Mutations in a nanobody against holo-ACP synthase

The target, holo-ACP synthase from Mycoplasmatota (possibly one domain of it): MIGIDITKLSRFKNKTDAFLKKVLHPNELVLYNQLNNDEKIKFLATRWVIKEAIFKANNQKSSFSKLNIVKNKLKYWLIDNNEIIDHRFQISTSNDGDFVVAVVYLIDRR

The starting nanobody: QVQLQESGGGLVQAGGSLRLSCAASGSVRNLLFAGWYRQAPGKQREFVAISYLDTLLYAGSVKGRFTISRDNAKNTVYLQMNSLEPEDTAVYYCNVRLGFNEYWGQGTQVTVSA

A model of the two together, with the target as the first chain:
């Protein structure tokens, strides 16, 4: 199953705390709060587009704030509630100018 | 549940070094998200450092002087503090996040004399 999404960084300027809490997992919000303004915009847009791509790949309706995305060794990963990387979700992103795109490949290993 | 125990605080002269340790015990599967915060008397608790996998973040006031690190075999996180200044005087708290849960240590006093 494959999901793809694209967004503009500029859409994520000046977001409210309520919006942040709806989109970001609490662990993501802790990192977000320590970033400068430009880093905050990129962080938020990247998490948004990845989470949209995840929903398109697996068709499960979970709130974005329950999805914990982490960067590790230059890649993005979905982390479960036991702090284990869910390797079934292969995530790739790219950005150019004001655009960021995410592709998610959900591996079915039945 | 998870218990956190800080150690390594104390009194040190300006320019000196200390290494803080935070040992996690209890139901700890993977210690991926750990951090250090500090609180000086009469001030709010402030961010010092976070380690989350390969992501390391530091407060501007400590960047270049402090280093956070982890030993996952011992479920322990460290804060190496070099070139200490009197403004670093505070109670230092270890913080660990596991899923939706957050855990804090009791704190260790660091006092930097001029």

The site combined helical residues of the target, including Asn27, Val30, Leu31 and Gln34, with a strand from Val70 to Asn72 and a loop from Asn81 to Ile84. All structures and effects on binding here came from computer prediction, and none from laboratory measurement. Residues are numbered sequentially along each chain, without an antibody numbering scheme. Each round mutated the working design, the best nanobody up to that point, and was compared with it.

Round 1 put isoleucine in place of the nanobody's Leu31 in CDR1 and aspartate in place of Tyr52 in CDR2. The leucine had no stable contact with the target, while the tyrosine lay against the target's Leu31 and Val70 and hydrogen-bonded to its Asn68. Predicted affinity was higher, and both mutations entered the working design. Ile31 still made no lasting contact, Asp52 kept the packing without the hydrogen bond, and the nanobody's Leu32 reached the target's Ile79. Removing a bulky ring may have let the loops settle better, but neither mutation could be credited alone.

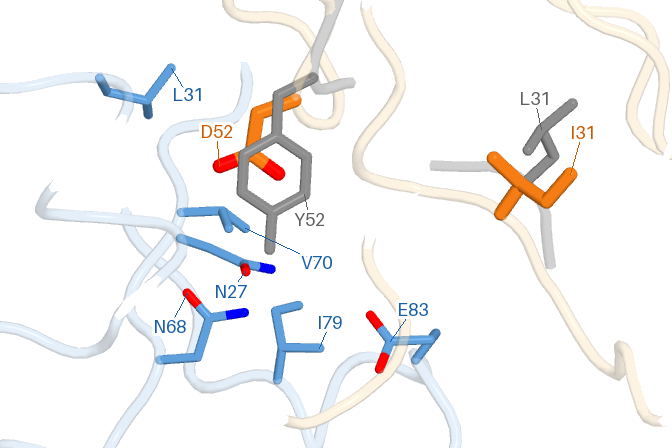
Isoleucine for Leu31 and aspartate for Tyr52 near the target's Leu31, Asn68 and Val70, with old side chains gray, new ones orange and target residues blue. The close-ups each come from a single predicted structure, whose polar contacts are dashed; a bond that most other predictions lack is treated as absent in the text.

Round 2 tried lysine in place of Arg29, a CDR1 residue that only grazed the target's Asn82. Predicted binding was essentially unchanged, so arginine stayed. Lysine rested more fully on Asn82, while the nanobody's Leu57 lost touch with the target's Gln34. Exchanging two long, positive side chains at the edge of the interface probably mattered little.

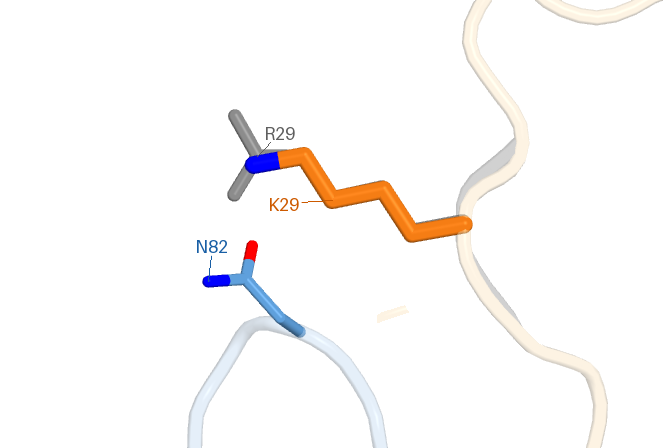
Lysine in place of Arg29, beside the target's Asn82.

Round 3 combined valine in place of Leu53 in CDR2 with lysine in place of Arg97 in CDR3. The leucine lay on the target's Val70 and Asn72, and the arginine hydrogen-bonded to its Asn27 and packed against Asn27 and Val30. Predicted affinity was far lower, and the pair was dropped. The variant could not be placed reliably on the target. Lysine keeps the charge but lacks arginine's flat, hydrogen-bonding guanidinium group, a possible cause that could not be separated from the valine's effect.

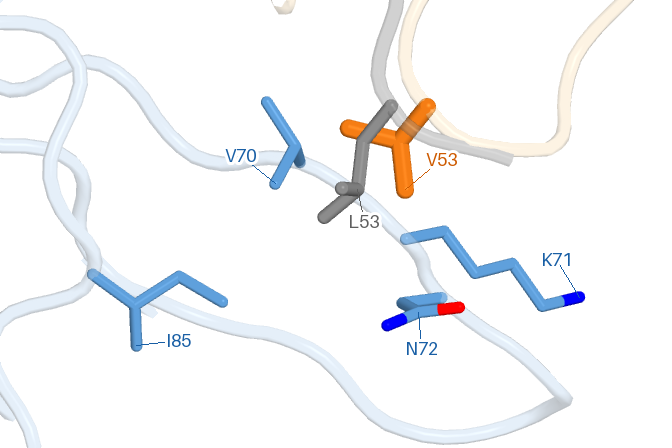
Valine in place of Leu53, with the target's Val70, Lys71, Asn72 and Ile85.

In round 4, glutamine went in place of Leu57, a CDR2 residue nestled against the target's Leu31, Gln34 and Leu35. This greatly reduced predicted binding and was not kept. No dependable binding geometry emerged. A polar amide facing two leucines would probably give up contact with water and gain little in return.

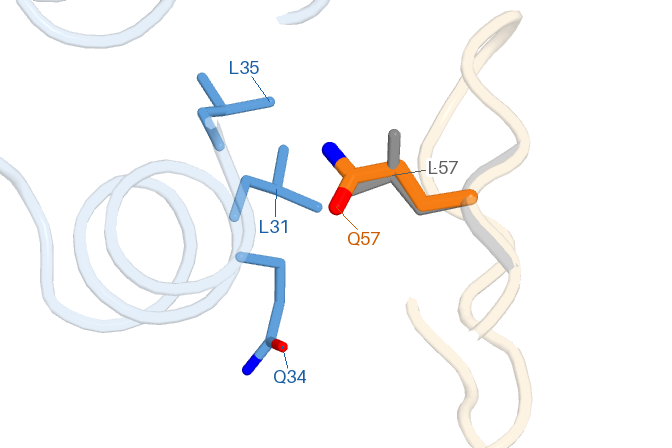
Glutamine in place of Leu57, laid onto the earlier design's pose, with the target's Leu31, Gln34 and Leu35.

Round 5 placed histidine at the nanobody's Arg29, with its slight contact to the target's Asn82. Predicted affinity stayed about level, and the working design stood. Histidine likewise only brushed Asn82. Since a shorter, mostly neutral side chain served about as well as arginine or lysine, neither length nor charge seemed important here.

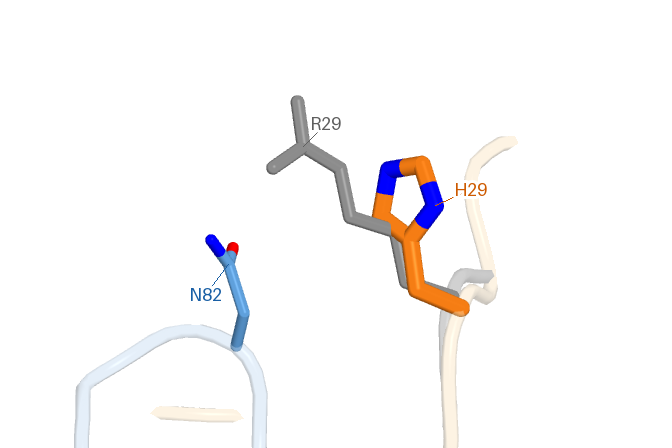
Histidine in place of Arg29, next to the target's Asn82.

Round 6 tested serine in place of Arg97, the nanobody residue that hydrogen-bonded to the target's Asn27 and leaned on Val30. On its own, this mutation left predicted affinity far lower, and arginine was retained. The modelled complex was too uncertain to read contacts from. Serine is probably too short to supply either the bond or the packing, which also made lysine a stronger suspect in round 3.

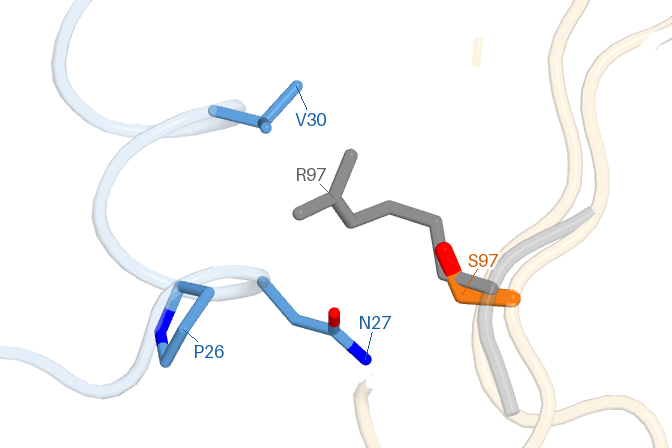
Serine in place of Arg97, overlaid on the earlier design's pose, with the target's Pro26, Asn27 and Val30.

Round 7 put tyrosine back in place of Asp52 and isoleucine in place of Thr55, both in CDR2. The aspartate sat against the target's Leu31 and Val70, and the threonine just reached its Lys71. Predicted binding was reduced, so both were discarded. Tyr52 recovered the hydrogen bond to Asn68, and Ile55 skimmed the target's Leu31, Val70 and Lys71. The nanobody's Asp54 gained contacts with the target's Asn72 and Lys73, but its Leu57 came away from the target's Leu31 and Leu35. The added bulk, from either mutation or both, may have shifted CDR2 off that hydrophobic patch.

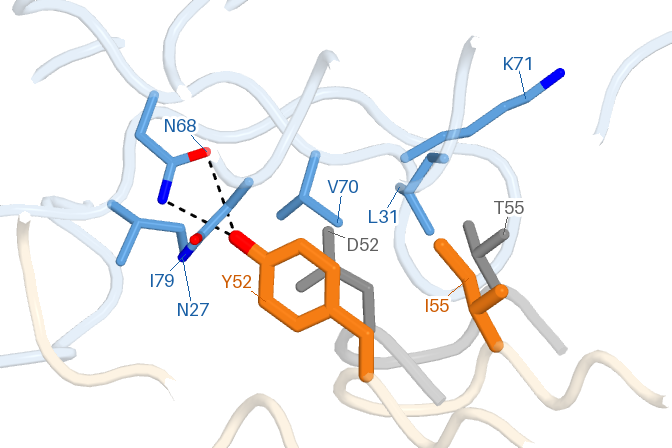
Tyrosine for Asp52 and isoleucine for Thr55, near the target's Leu31, Asn68, Val70 and Lys71.

Round 8 introduced tryptophan in place of Leu57, which touched the target's Leu31, Gln34 and Leu35. Predicted affinity came out lower, and leucine remained. Tryptophan met both target leucines but not Gln34. The nanobody's Thr55 gained a hydrogen bond to the backbone of the target's Lys71, while its Asp54 lost packing on the target's Asn72. The patch apparently accepted a large hydrophobic ring more readily than glutamine, but leucine's size seemed to fit best.

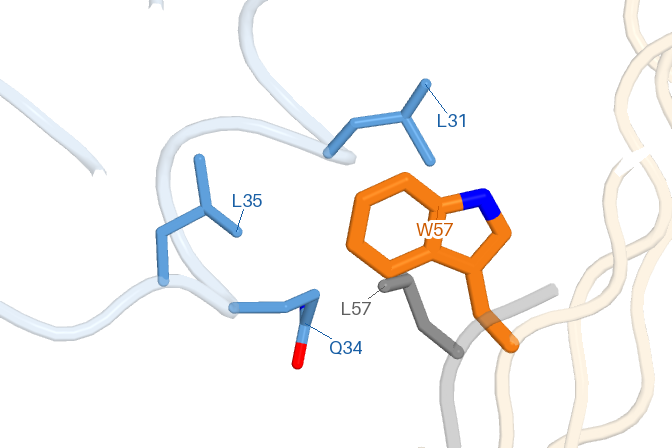
Tryptophan in place of Leu57, with the target's Leu31, Gln34 and Leu35.

In round 9, histidine was tried in place of Leu98, a CDR3 residue resting on the target's Glu83. There was little change in predicted binding, and the mutation was not adopted. Histidine touched Asn82 as well as Glu83, and the nanobody's Phe100 picked up the target's Asn81, while Leu57 lost the target's Gln34. This polar loop seemed to tolerate a polar ring without rewarding it.

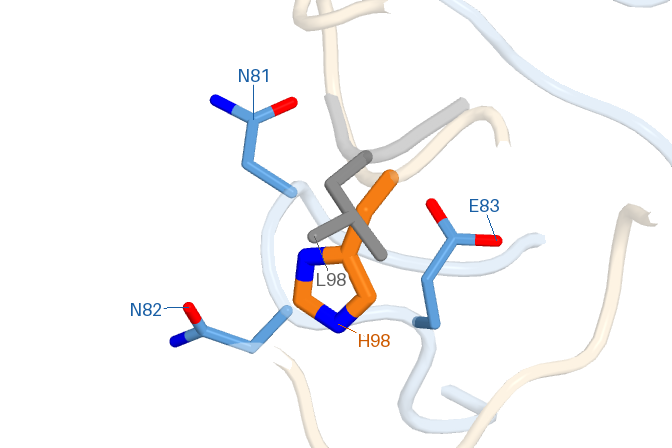
Histidine in place of Leu98, alongside the target's Asn81, Asn82 and Glu83.

Round 10 paired proline in place of Leu32 in CDR1 with glutamate in place of Arg97. The leucine packed against the target's Ile79 and Glu83, and the arginine engaged its Asn27 and Val30. Predicted binding was sharply reduced, and neither was carried forward. The prediction gave no trustworthy arrangement of the two proteins. Proline could have distorted CDR1, and glutamate reverses the charge at an already sensitive position, so either might have been responsible.

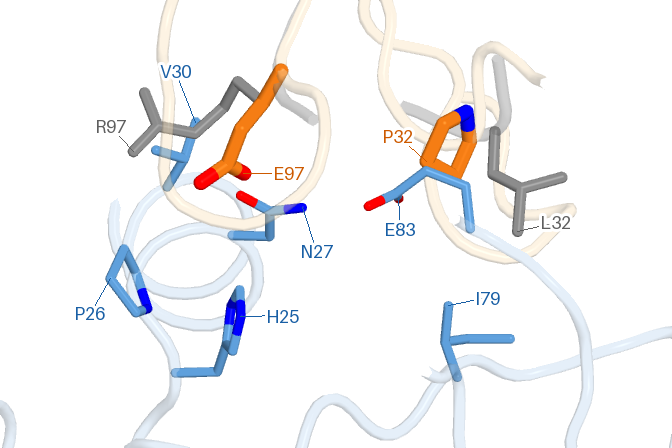
Proline for Leu32 and glutamate for Arg97, laid onto the earlier design's pose, near the target's Asn27, Val30, Ile79 and Glu83.

Round 11 brought glutamate in place of Phe33 in CDR1 and threonine in place of Asp54 in CDR2. The phenylalanine covered the target's Asn27, Val30 and Leu31, and the aspartate lay against its Asn72. The result was a much lower predicted affinity, and the working design stayed as it was. Where this variant would sit remained uncertain. Putting a charge against a largely hydrophobic helix face was a plausible cause, although neither mutation was tested alone.

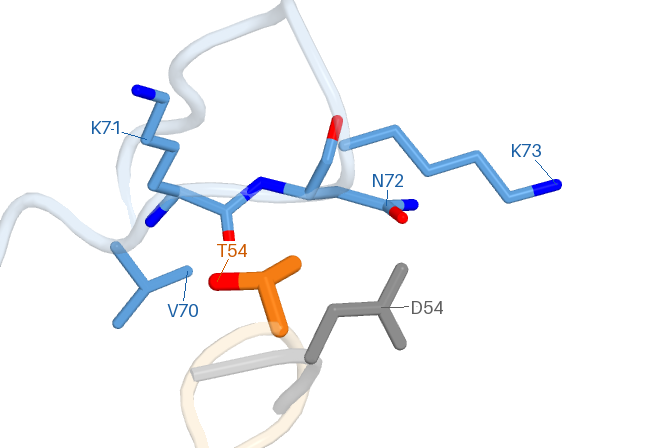
Threonine in place of Asp54, superposed on the earlier design's pose, with the target's Val70 to Lys73.

Round 12 set isoleucine in place of Leu98, the nanobody residue lying on the target's Glu83. Predicted binding was improved, and Ile98 joined the working design. The side chain kept the same partner, and the gains appeared elsewhere. The nanobody's Asn30 reached the target's Ile84, and backbone-to-backbone hydrogen bonds joined its Gly99 to the target's Asn81 and its Asp54 to the target's Lys71. Unlike leucine and histidine, isoleucine branches next to the main chain, which may have held CDR3 in a shape suited to pairing with the target loop.

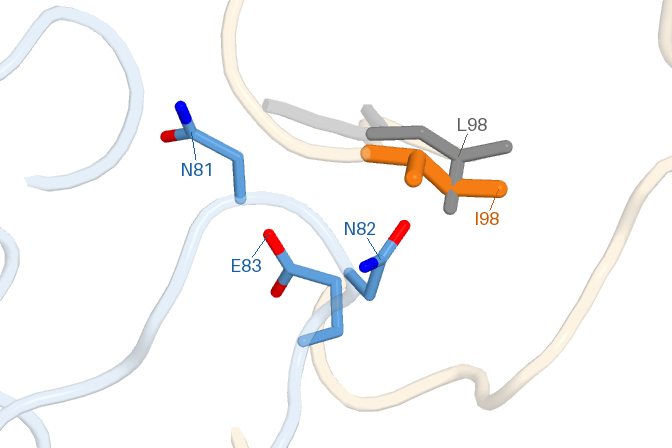
Isoleucine in place of Leu98, beside the target's Asn81, Asn82 and Glu83.

Round 13 used glutamine in place of Leu32, which spanned the target's Ile79 and Glu83. With it, predicted affinity was lower, so leucine was kept. Glutamine held only Ile79. Nearby, the nanobody's Arg29 lost packing on the target's Asn82, and its Asn30 on Glu83 and Ile84, although Leu53 gained the target's Ile85. A hydrophobic side chain here probably helped seat CDR1 against the target loop.

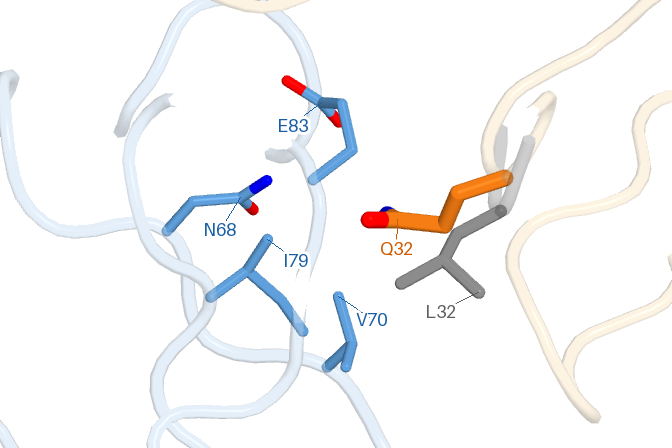
Glutamine in place of Leu32, with the target's Asn68, Val70, Ile79 and Glu83.

In round 14, phenylalanine went in place of Asp52, which by then packed only against the target's Leu31. Predicted binding was reduced, and aspartate stayed. The ring touched both Leu31 and Val70, and the backbone of the nanobody's Gly99 gained a hydrogen bond to the target's Asn27. However, the nanobody's Arg29 and Asn30 lost the same packing as in round 13. Together with the tyrosine variants, this suggested that an aromatic ring here made local contacts at the expense of the wider fit.

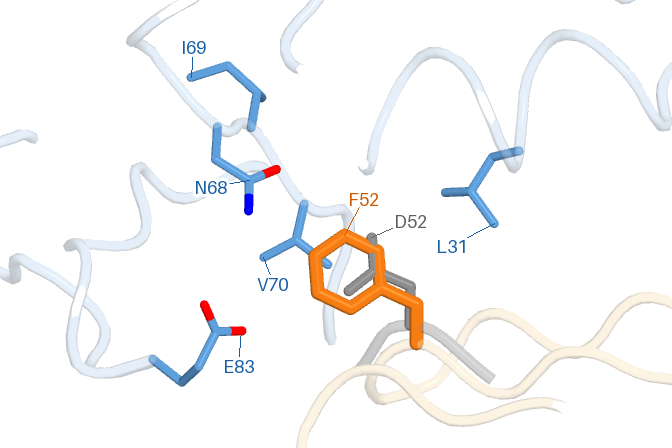
Phenylalanine in place of Asp52, near the target's Leu31, Asn68, Val70 and Glu83.

Round 15 put glycine in place of Leu53, which lay along the target's Val70, Lys71 and Asn72. Predicted affinity was higher, and Gly53 became part of the working design. Glycine made only glancing contact with those residues, so the contacts did not explain the gain. Its backbone freedom may have eased strain in the CDR2 turn.

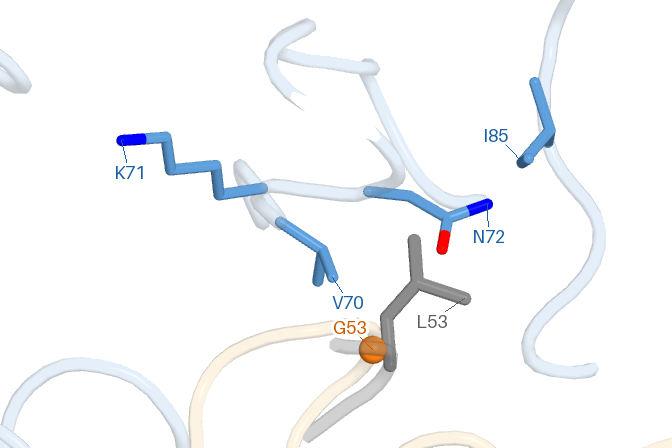
Glycine in place of Leu53, with the target's Val70, Lys71, Asn72 and Ile85.

Round 16 tried leucine in place of Gly99 in CDR3, whose backbone hydrogen-bonded to the target's Asn81 and Glu83. Predicted binding was greatly reduced, and glycine was retained. No reliable model of the complex resulted. Such a close backbone approach may have left no room for a side chain, or required angles that only glycine adopts easily.

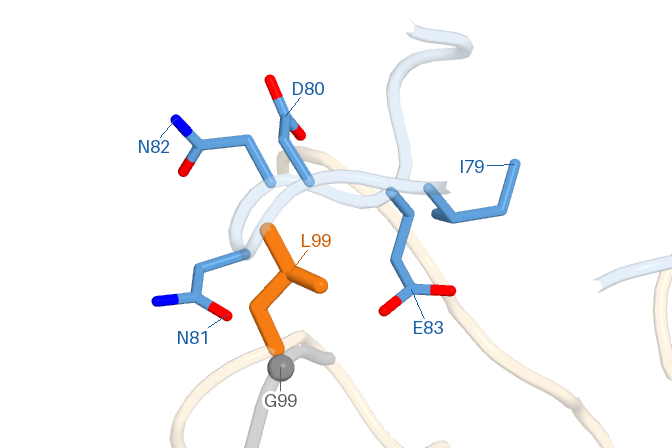
Leucine in place of Gly99, laid onto the earlier design's pose, with the target's Ile79 to Glu83.

The best design came from round 15 and carried Ile31, Asp52, Gly53 and Ile98. Its predicted affinity was far higher than that of the starting nanobody, and its interface was modelled with confidence.

Its sequence: QVQLQESGGGLVQAGGSLRLSCAASGSVRNILFAGWYRQAPGKQREFVAISDGDTLLYAGSVKGRFTISRDNAKNTVYLQMNSLEPEDTAVYYCNVRIGFNEYWGQGTQVTVSA

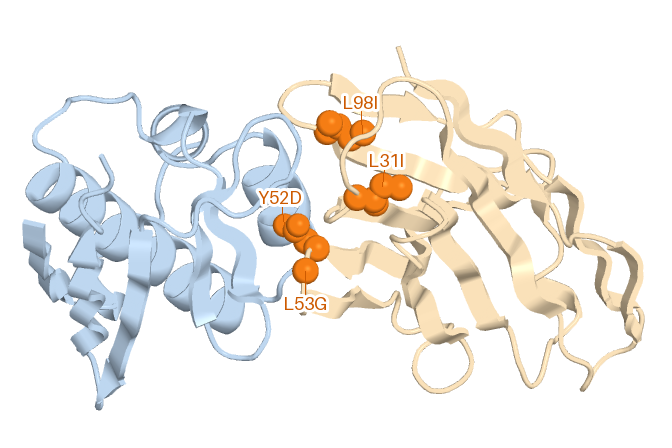
The whole final complex, with the target pale blue, the nanobody pale orange and the side chains that differ from the start as orange spheres.

On the target's helical face, the predictions favor a nanobody with arginine at 97 to hydrogen-bond to Asn27, and a medium-sized hydrophobic side chain at 57 against Leu31 and Leu35. Every variant lacking Arg97 fared far worse, and both glutamine and tryptophan at 57 lowered predicted affinity. The nanobody's Phe33 covered the same face and looks worth keeping, though it was only changed as part of a pair. Its Phe47, Ile50 and Phe100 added packing but were never varied.

Around the target's Ile79 to Ile84, the predictions favor leucine at nanobody position 32, isoleucine at 98 and glycine at 99 for close backbone pairing, while 29 accepted all three side chains tried. Near the target's Val70 to Asn72, they favor glycine at nanobody position 53 and aspartate over an aromatic ring at 52, even though that aspartate sat near the like charge of the target's Glu83. They argue against polar replacements for the leucines at 32 and 57, against bulk at 99, and against enlarging CDR2 side chains simply to add contacts.